The starting design is an 89-residue minibinder that settles into no reliable predicted position on its target, a BolA protein from Tremellomycetes. Every structure and effect described here is computed, by comparing predicted complexes, and none is measured.

Target sequence: MDVDKTTLSVEQRMDQKLRSSLEIHHLEFVDTSGNCGMSYAVTIVSPNFAKKITLQRHKLVNQILAEEIAQLHAFSQKTLTPEQWEKEKTK

Starting design: SLAKTAIELIEILLLTAGLVGEFANDPDKIFIIRFDKRRGKIEITLKNPEDAIRVFYDARTGELVVKRKSKKLRRLARETKKAVEKYLQ

Here is the predicted structure of the unmutated complex.
Amino acid sequence: MDVDKTTLSVEQRMDQKLRSSLEIHHLEFVDTSGNCGMSYAVTIVSPNFAKKITLQRHKLVNQILAEEIAQLHAFSQKTLTPEQWEKEKTK
Amino acid sequence: SLAKTAIELIEILLLTAGLVGEFANDPDKIFIIRFDKRRGKIEITLKNPEDAIRVFYDARTGELVVKRKSKKLRRLARETKKAVEKYLQ
Repeated sequence: MDVDKTTLSVEQRMDQKLRSSLEIHHLEFVDTSGNCGMSYAVTIVSPNFAKKITLQRHKLVNQILAEEIAQLHAFSQKTLTPEQWEKEKTK
Repeated sequence: SLAKTAIELIEILLLTAGLVGEFANDPDKIFIIRFDKRRGKIEITLKNPEDAIRVFYDARTGELVVKRKSKKLRRLARETKKAVEKYLQ
């Protein structure tokens, strides 16, 4: 019996793909819509971003999540290093 | 696809922002994609707490509009529109 195969939500699939592709220090999803579509804001904190400018960080995330972004009605991302994340938390 | 087009438009906007020096490497900046999949429309927003630029593209008509919140982003808006038009040819 294949009981452990559940239908994963778009959020759960994004979580799995990000954690399998990046070293995750912090990962947060916020549902930005209660309407007819799926809309998420995602904060991704990874040491893998340390040598990447914003374009490179967003391009990488878009590549990892291309299928899920196509299913969403709105998608936003914020990509931080652990150092940037700690600075945000203390402000 | 509409999603592929939206991703390419974001990359053009981010590249252009880096080239003109506006919004470059600001960790507070956020981009947002919104779709109207029924009408074939894409809205992309790049913003920080002080300013914003938006790209509206209608895939059914080819209409492209770039709007900026402040006059400080006039060059970015102009260059983004040129770059997107070149990509869409």

Each variant is made from, and ranked against, the best design so far, called the parent sequence. Residues belong to the binder unless identified as the target's.

## Variant 1: N25A/I32N

Is the N25A/I32N variant predicted to be the better binder here?

Prediction: No, worse. Loop position 25 loses a polar amide, and position 32, in the first strand, trades a hydrophobic side chain for one. Neither design has a reliable placement, so contacts cannot explain the decline.

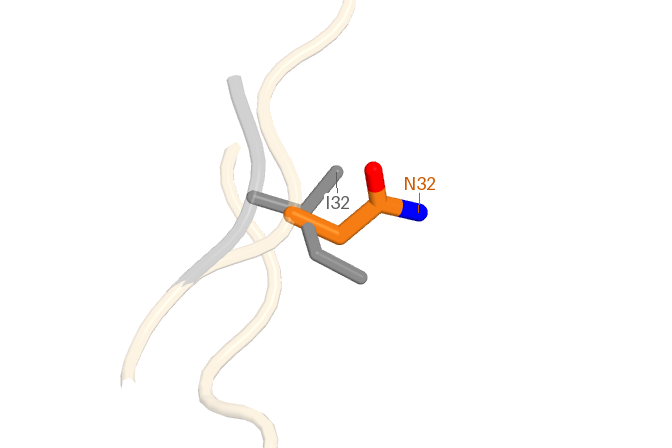
Close-up of I32N with the old binder laid onto the new pose, the old side chain gray and the new one orange; target residues, otherwise blue, are too distant to appear. The close-ups each come from a single predicted structure, whose polar contacts are dashed; only those that persist from model to model count as bonds in the text.

## Variant 2: D26P/K37R

Is complex formation expected to be favoured or disfavoured by D26P/K37R?

Prediction: Disfavoured. Both substitutions fall in loops: proline removes a negative charge and restricts the backbone, while arginine keeps a positive charge. The binder's position remains uncertain, and neither change can be singled out.

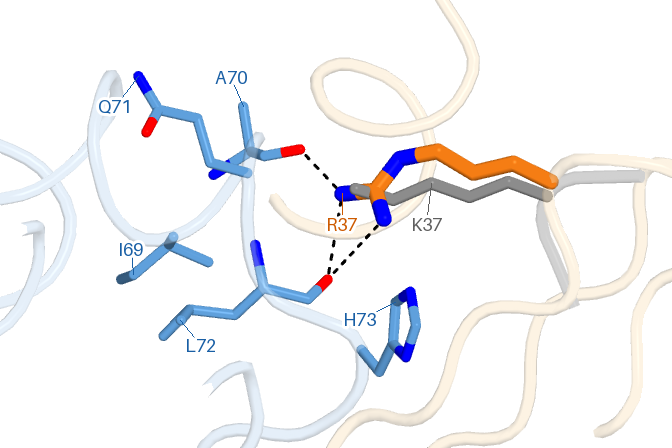
Close-up of K37R with target residues I69, A70, Q71, L72 and H73.

## Variant 3: A3Y/I33Y

Tighter or looser predicted binding after A3Y/I33Y?

Prediction: Neither, really. This variant does take up a defined position. Y3, in the first helix, rests against target I69 and A70. Y33, in the first strand, meets target H58 and F75 and hydrogen-bonds to target N62. These plausible contacts bring no clear advantage, so the starting design remains the parent sequence.

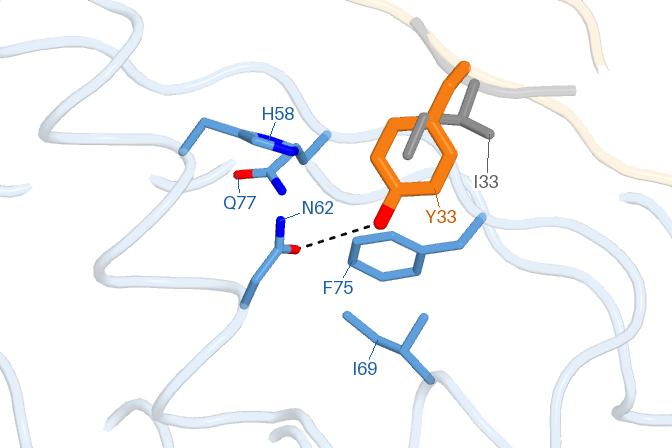
I33Y, with the old binder laid onto the new pose, among target H58, N62, I69, F75 and Q77.

## Variant 4: D28A/R34K

Which direction does modelled binding move with D28A/R34K?

Prediction: Downward. A loop loses an acidic side chain, and the first strand exchanges one basic residue for another. With no dependable arrangement of the complex before or after, the cause stays open.

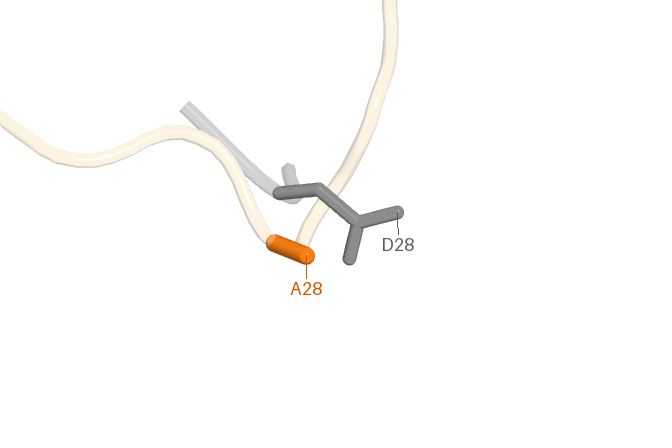
D28A, with the old binder laid onto the new pose and no target residue near enough to draw.

## Variant 5: L15D/K29L

Is the L15D/K29L variant expected to hold on to the target more tightly?

Prediction: Seemingly yes, by a large margin. The binder now has a well-defined position. D15, in the first helix, forms a salt bridge with target K59. L29, in a loop, lies against target T54 and H58, and its backbone hydrogen-bonds to that histidine.

A likely reading is that an acid complements the target's lysine, while leucine supplies nonpolar surface and removes a positive charge near a basic patch. Their contributions cannot be separated, and both enter the parent sequence.

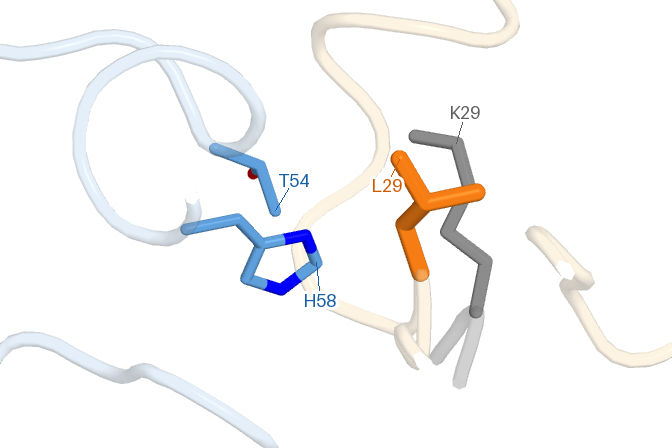
K29L beside target T54 and H58.

## Variant 6: F31L

Compared with the parent sequence, does F31L improve computed binding?

Prediction: Yes, it improves. In the first strand, F31 touches target H58, N62, F75 and Q77. Leucine keeps only the contacts with target H58 and Q77, including the backbone-to-backbone hydrogen bond with the latter.

Elsewhere, E11 gains packing against target K59, hydrogen bonds from A24 and N25 to target T54 form or rearrange, and L14 and A24 lose contact with target L55. Perhaps removing the bulky ring lets the whole interface settle more comfortably. F31L is carried forward.

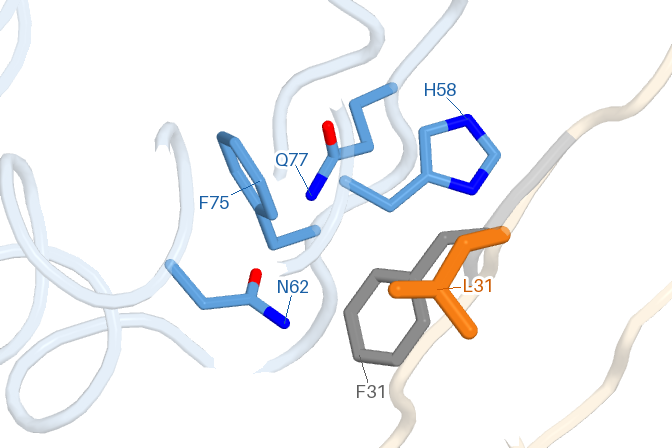
F31L with target H58, N62, F75 and Q77.

## Variant 7: E11N/A24V

Is the E11N/A24V variant predicted to be the better binder?

Prediction: Yes, better. Helix position 11 gives up its salt bridge with target K59 but still lies against it. Loop position 24 exchanges a backbone hydrogen bond with target T54 for packing against target I53.

Valine may suit that hydrophobic neighbour, and a second acid may be unnecessary with D15 available to the lysine. Neither substitution is tested alone, and both join the parent sequence.

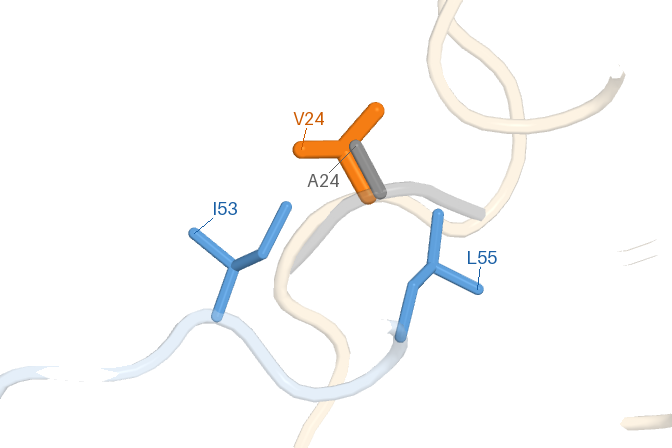
A24V near target I53 and L55.

## Variant 8: N11V/V24W

Is modelled complex formation favoured or disfavoured by N11V/V24W?

Prediction: Disfavoured. V11 only grazes target K59, against which N11 sits closely, while W24 retains the contact with target I53. The branched, nonpolar valine may fit poorly beside the lysine, or tryptophan may be too large for the loop site. The parent sequence keeps N11 and V24.

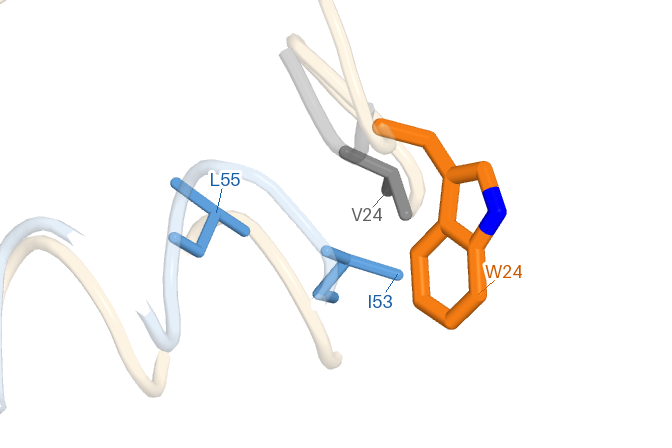
V24W near target I53 and L55.

## Variant 9: L31N

Should we expect tighter or looser binding after L31N?

Prediction: Neither, really. Asparagine preserves leucine's packing and backbone pairing and adds hydrogen bonds to target N62 and Q77, while L14 regains target L55. Polar groups must shed water to bond at an interface, which may cancel the benefit. L31 stays.

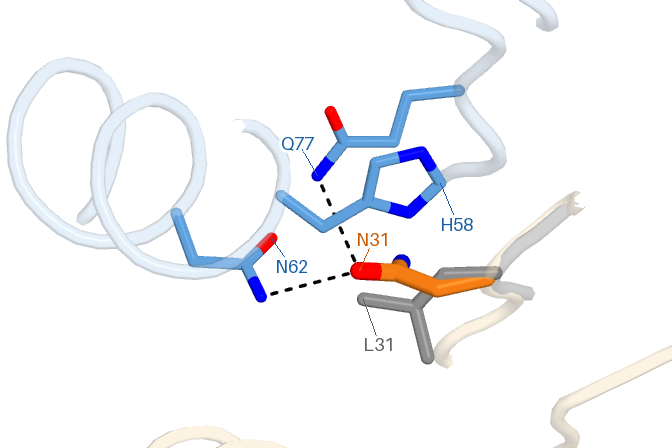
L31N with target H58, N62 and Q77.

## Variant 10: V24E/I30M

Which way does computed binding move with V24E/I30M?

Prediction: Downward. E24 only brushes target I53 and L55, losing valine's close fit against the former. In the strand, M30 gives up packing against target K78 for glancing contacts with target H58, S76 and Q77. N25 also loses its hydrogen bonds to target T54. A charge beside hydrophobic residues is a plausible cost, though this pair does not isolate it.

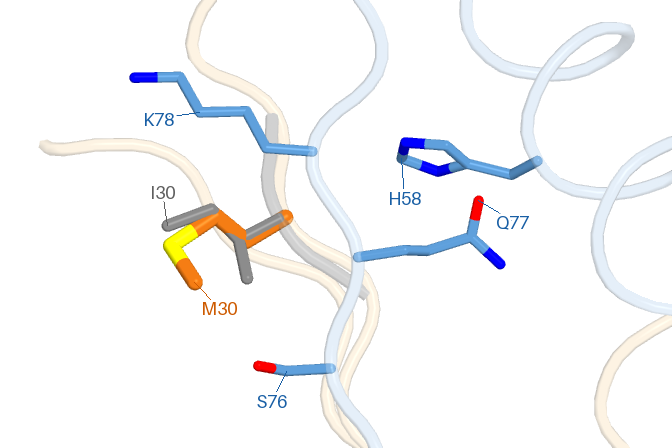
I30M with target H58, S76, Q77 and K78.

## Variant 11: I10Q/V24M

Is the I10Q/V24M variant predicted to grip the target more tightly?

Prediction: Seemingly not; its grip stays similar. Helix position 10 still hardly reaches target N62, and methionine maintains the packing against target I53. N25 loses its hydrogen bonds to target T54, but N11, L14 and D15 gain contacts with target N62, L55 and K59, respectively. These shifts may balance out, and neither substitution is kept.

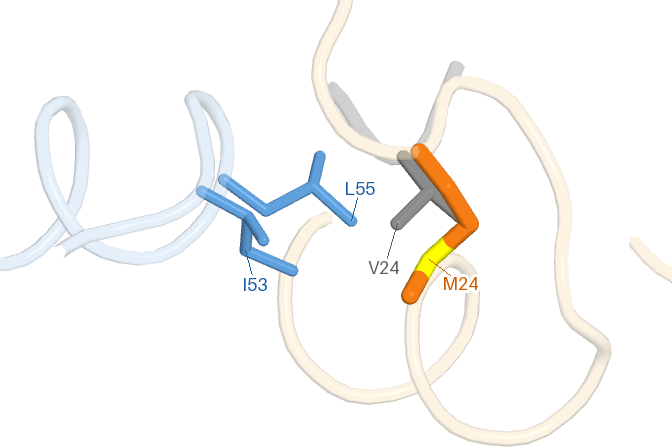
V24M near target I53 and L55.

## Variant 12: I10A

Relative to the parent sequence, does I10A improve predicted binding?

Prediction: Yes, it improves. Both isoleucine and alanine merely skim target N62, so the explanation probably lies elsewhere. Along the helix, I7 gains packing against target I69, N11 a hydrogen bond to target N62, and L14 contact with target L55. Meanwhile F35 stops packing against target H73, and K37 loses its bond to the backbone of target L72.

A small, helix-favouring side chain may let its neighbours seat better. I10A enters the parent sequence.

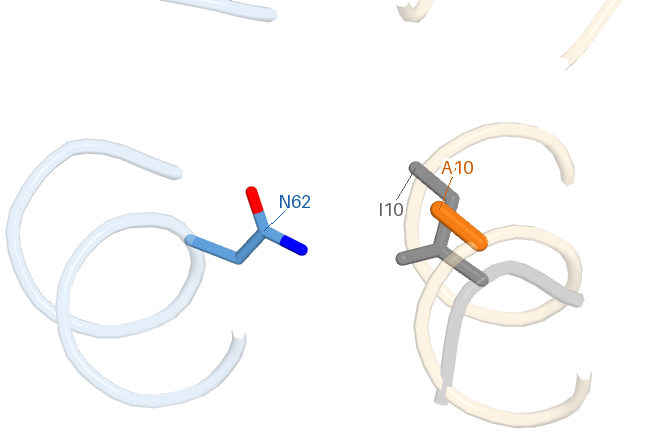
I10A beside target N62.

## Variant 13: F35Y

Is F35Y predicted to make the better binder here?

Prediction: No, a comparable one. In the first strand, F35 lies against target I69 and A70. Tyrosine keeps the latter contact and hydrogen-bonds to the backbone of target I69, A70 and L72, apparently an even trade of packing for polar bonds. Backbone pairing with target H73 persists, and F35 stays.

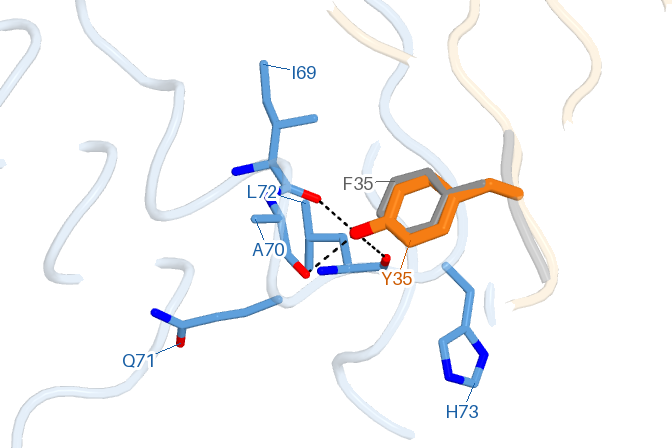
F35Y with target I69, A70, Q71, L72 and H73.

## Variant 14: L31I

Is complex formation computed to be favoured or disfavoured by L31I?

Prediction: Neither; it is essentially unaffected. Isoleucine makes the same contacts with target H58 and Q77, backbone bond included. L29 gains contacts with target L55 and H58, while I30 loses target K78. Leucine, asparagine and isoleucine fare alike here, suggesting that moderate size matters more than branching or polarity.

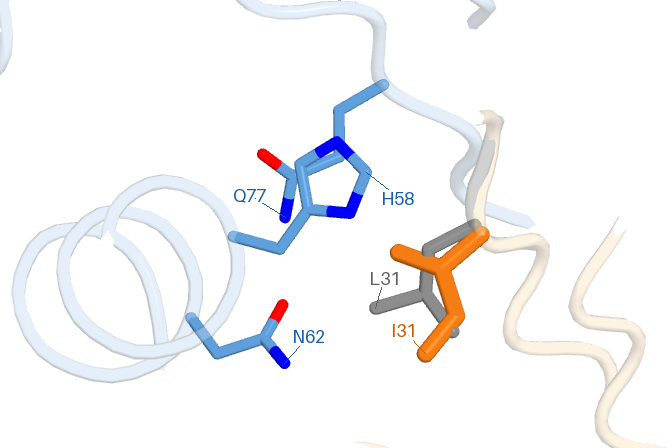
L31I with target H58, N62 and Q77.

## Variant 15: G18E/I30M

Tighter or looser modelled binding after G18E/I30M?

Prediction: Neither, really. Helix residue G18 scarcely meets target L55, whereas glutamate reaches target I53 and hydrogen-bonds to target Q56. M30 again loses close packing against target K78, and L29 gains target L55.

Either the gains offset a cost of methionine, or both substitutions matter little. The second reading would implicate V24E in the decline of V24E/I30M. The parent sequence is unchanged.

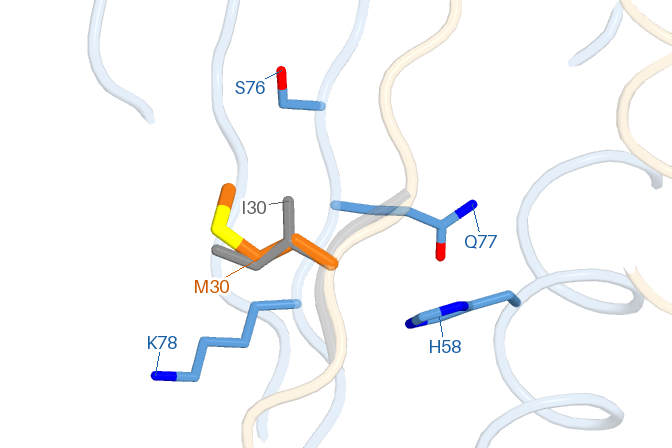
I30M beside target H58, S76, Q77 and K78.

## Variant 16: N25D/F35L

Which direction does expected binding move with N25D/F35L?

Prediction: Nowhere; it stays about flat. D25 keeps asparagine's contacts with target I53 and the backbone of target T54, adding a hydrogen bond to that threonine's side chain. L35 loses the packing against target I69 and A70 but still pairs with the backbone of target H73. The changes may cancel or each be minor, and neither is kept.

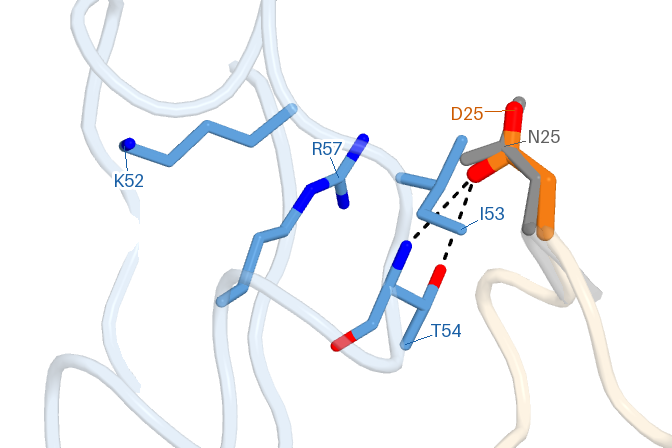
N25D with target K52, I53, T54 and R57.

## Variant 17: I33V

Is the I33V variant expected to hold the target more tightly?

Prediction: Seemingly not; its grip is much the same. Either residue forms a backbone-to-backbone hydrogen bond with target F75. Both are branched side chains well suited to strands, so isoleucine's extra carbon probably contributes little. I33 stays.

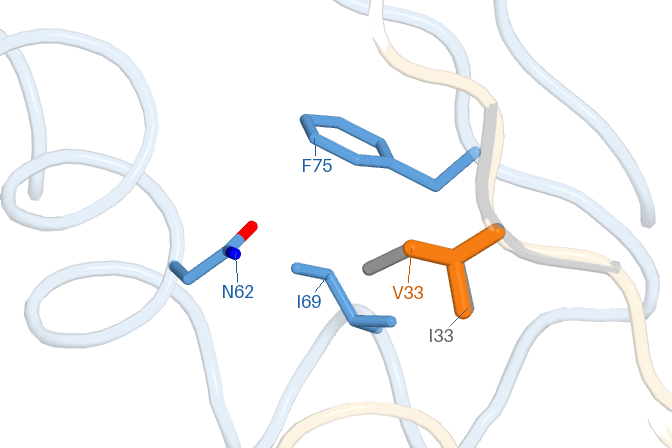
I33V with target N62, I69 and F75.

## Variant 18: F35M

Against the parent sequence, does F35M improve computed binding?

Prediction: No, the two are on a par. Methionine retains packing against target I69 and backbone pairing with target H73 but loses target A70, while K37 regains its bond to the backbone of target L72. Every residue tried at position 35 preserves the pairing, which may explain the tolerance.

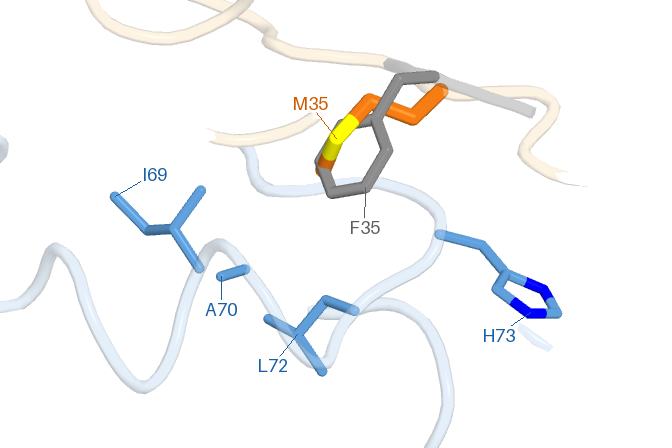
F35M with target I69, A70, L72 and H73.

## What this target wants from a binder

The best design overall is variant 12, carrying I10A/E11N/L15D/A24V/K29L/F31L. It ranks far above the start, and its interface is predicted with confidence.

Final sequence: SLAKTAIELANILLDTAGLVGEFVNDPDLILIIRFDKRRGKIEITLKNPEDAIRVFYDARTGELVVKRKSKKLRRLARETKKAVEKYLQ

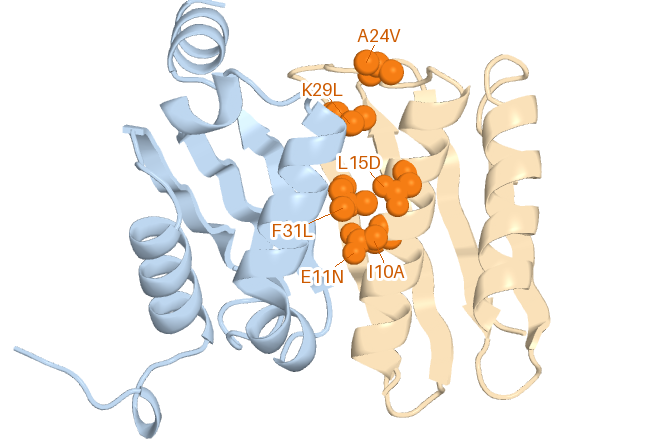
The whole final complex, with the target pale blue, the binder pale orange and side chains that differ from the start as orange spheres.

The predictions favour a binder that engages the target with a strand, a helix and the loop between them. The backbones of strand residues L31, I33 and F35 pair with target Q77, F75 and H73, respectively. Position 31 does better with a medium-sized side chain than with phenylalanine, while positions 33 and 35 tolerate the replacements tried.

On the helix, the predictions favour a small alanine at position 10, with hydrophobic I7 against target A66 and I69, and L14 against target L55, H58 and K59. Acidic D15 and neutral, polar N11 both meet target K59. In the loop, nonpolar V24 covers target I53, and L29 covers target T54 and H58. The evidence for these last four comes in pairs, D15 with L29 and N11 with V24.

The combinations to avoid, by these predictions, are a very bulky residue at position 24 together with valine at 11, and an acid at 24 together with methionine at 30. Extra side-chain hydrogen bonds at positions 31 and 35 bring no clear predicted gain, so fit appears to be a better guide than the number of contacts.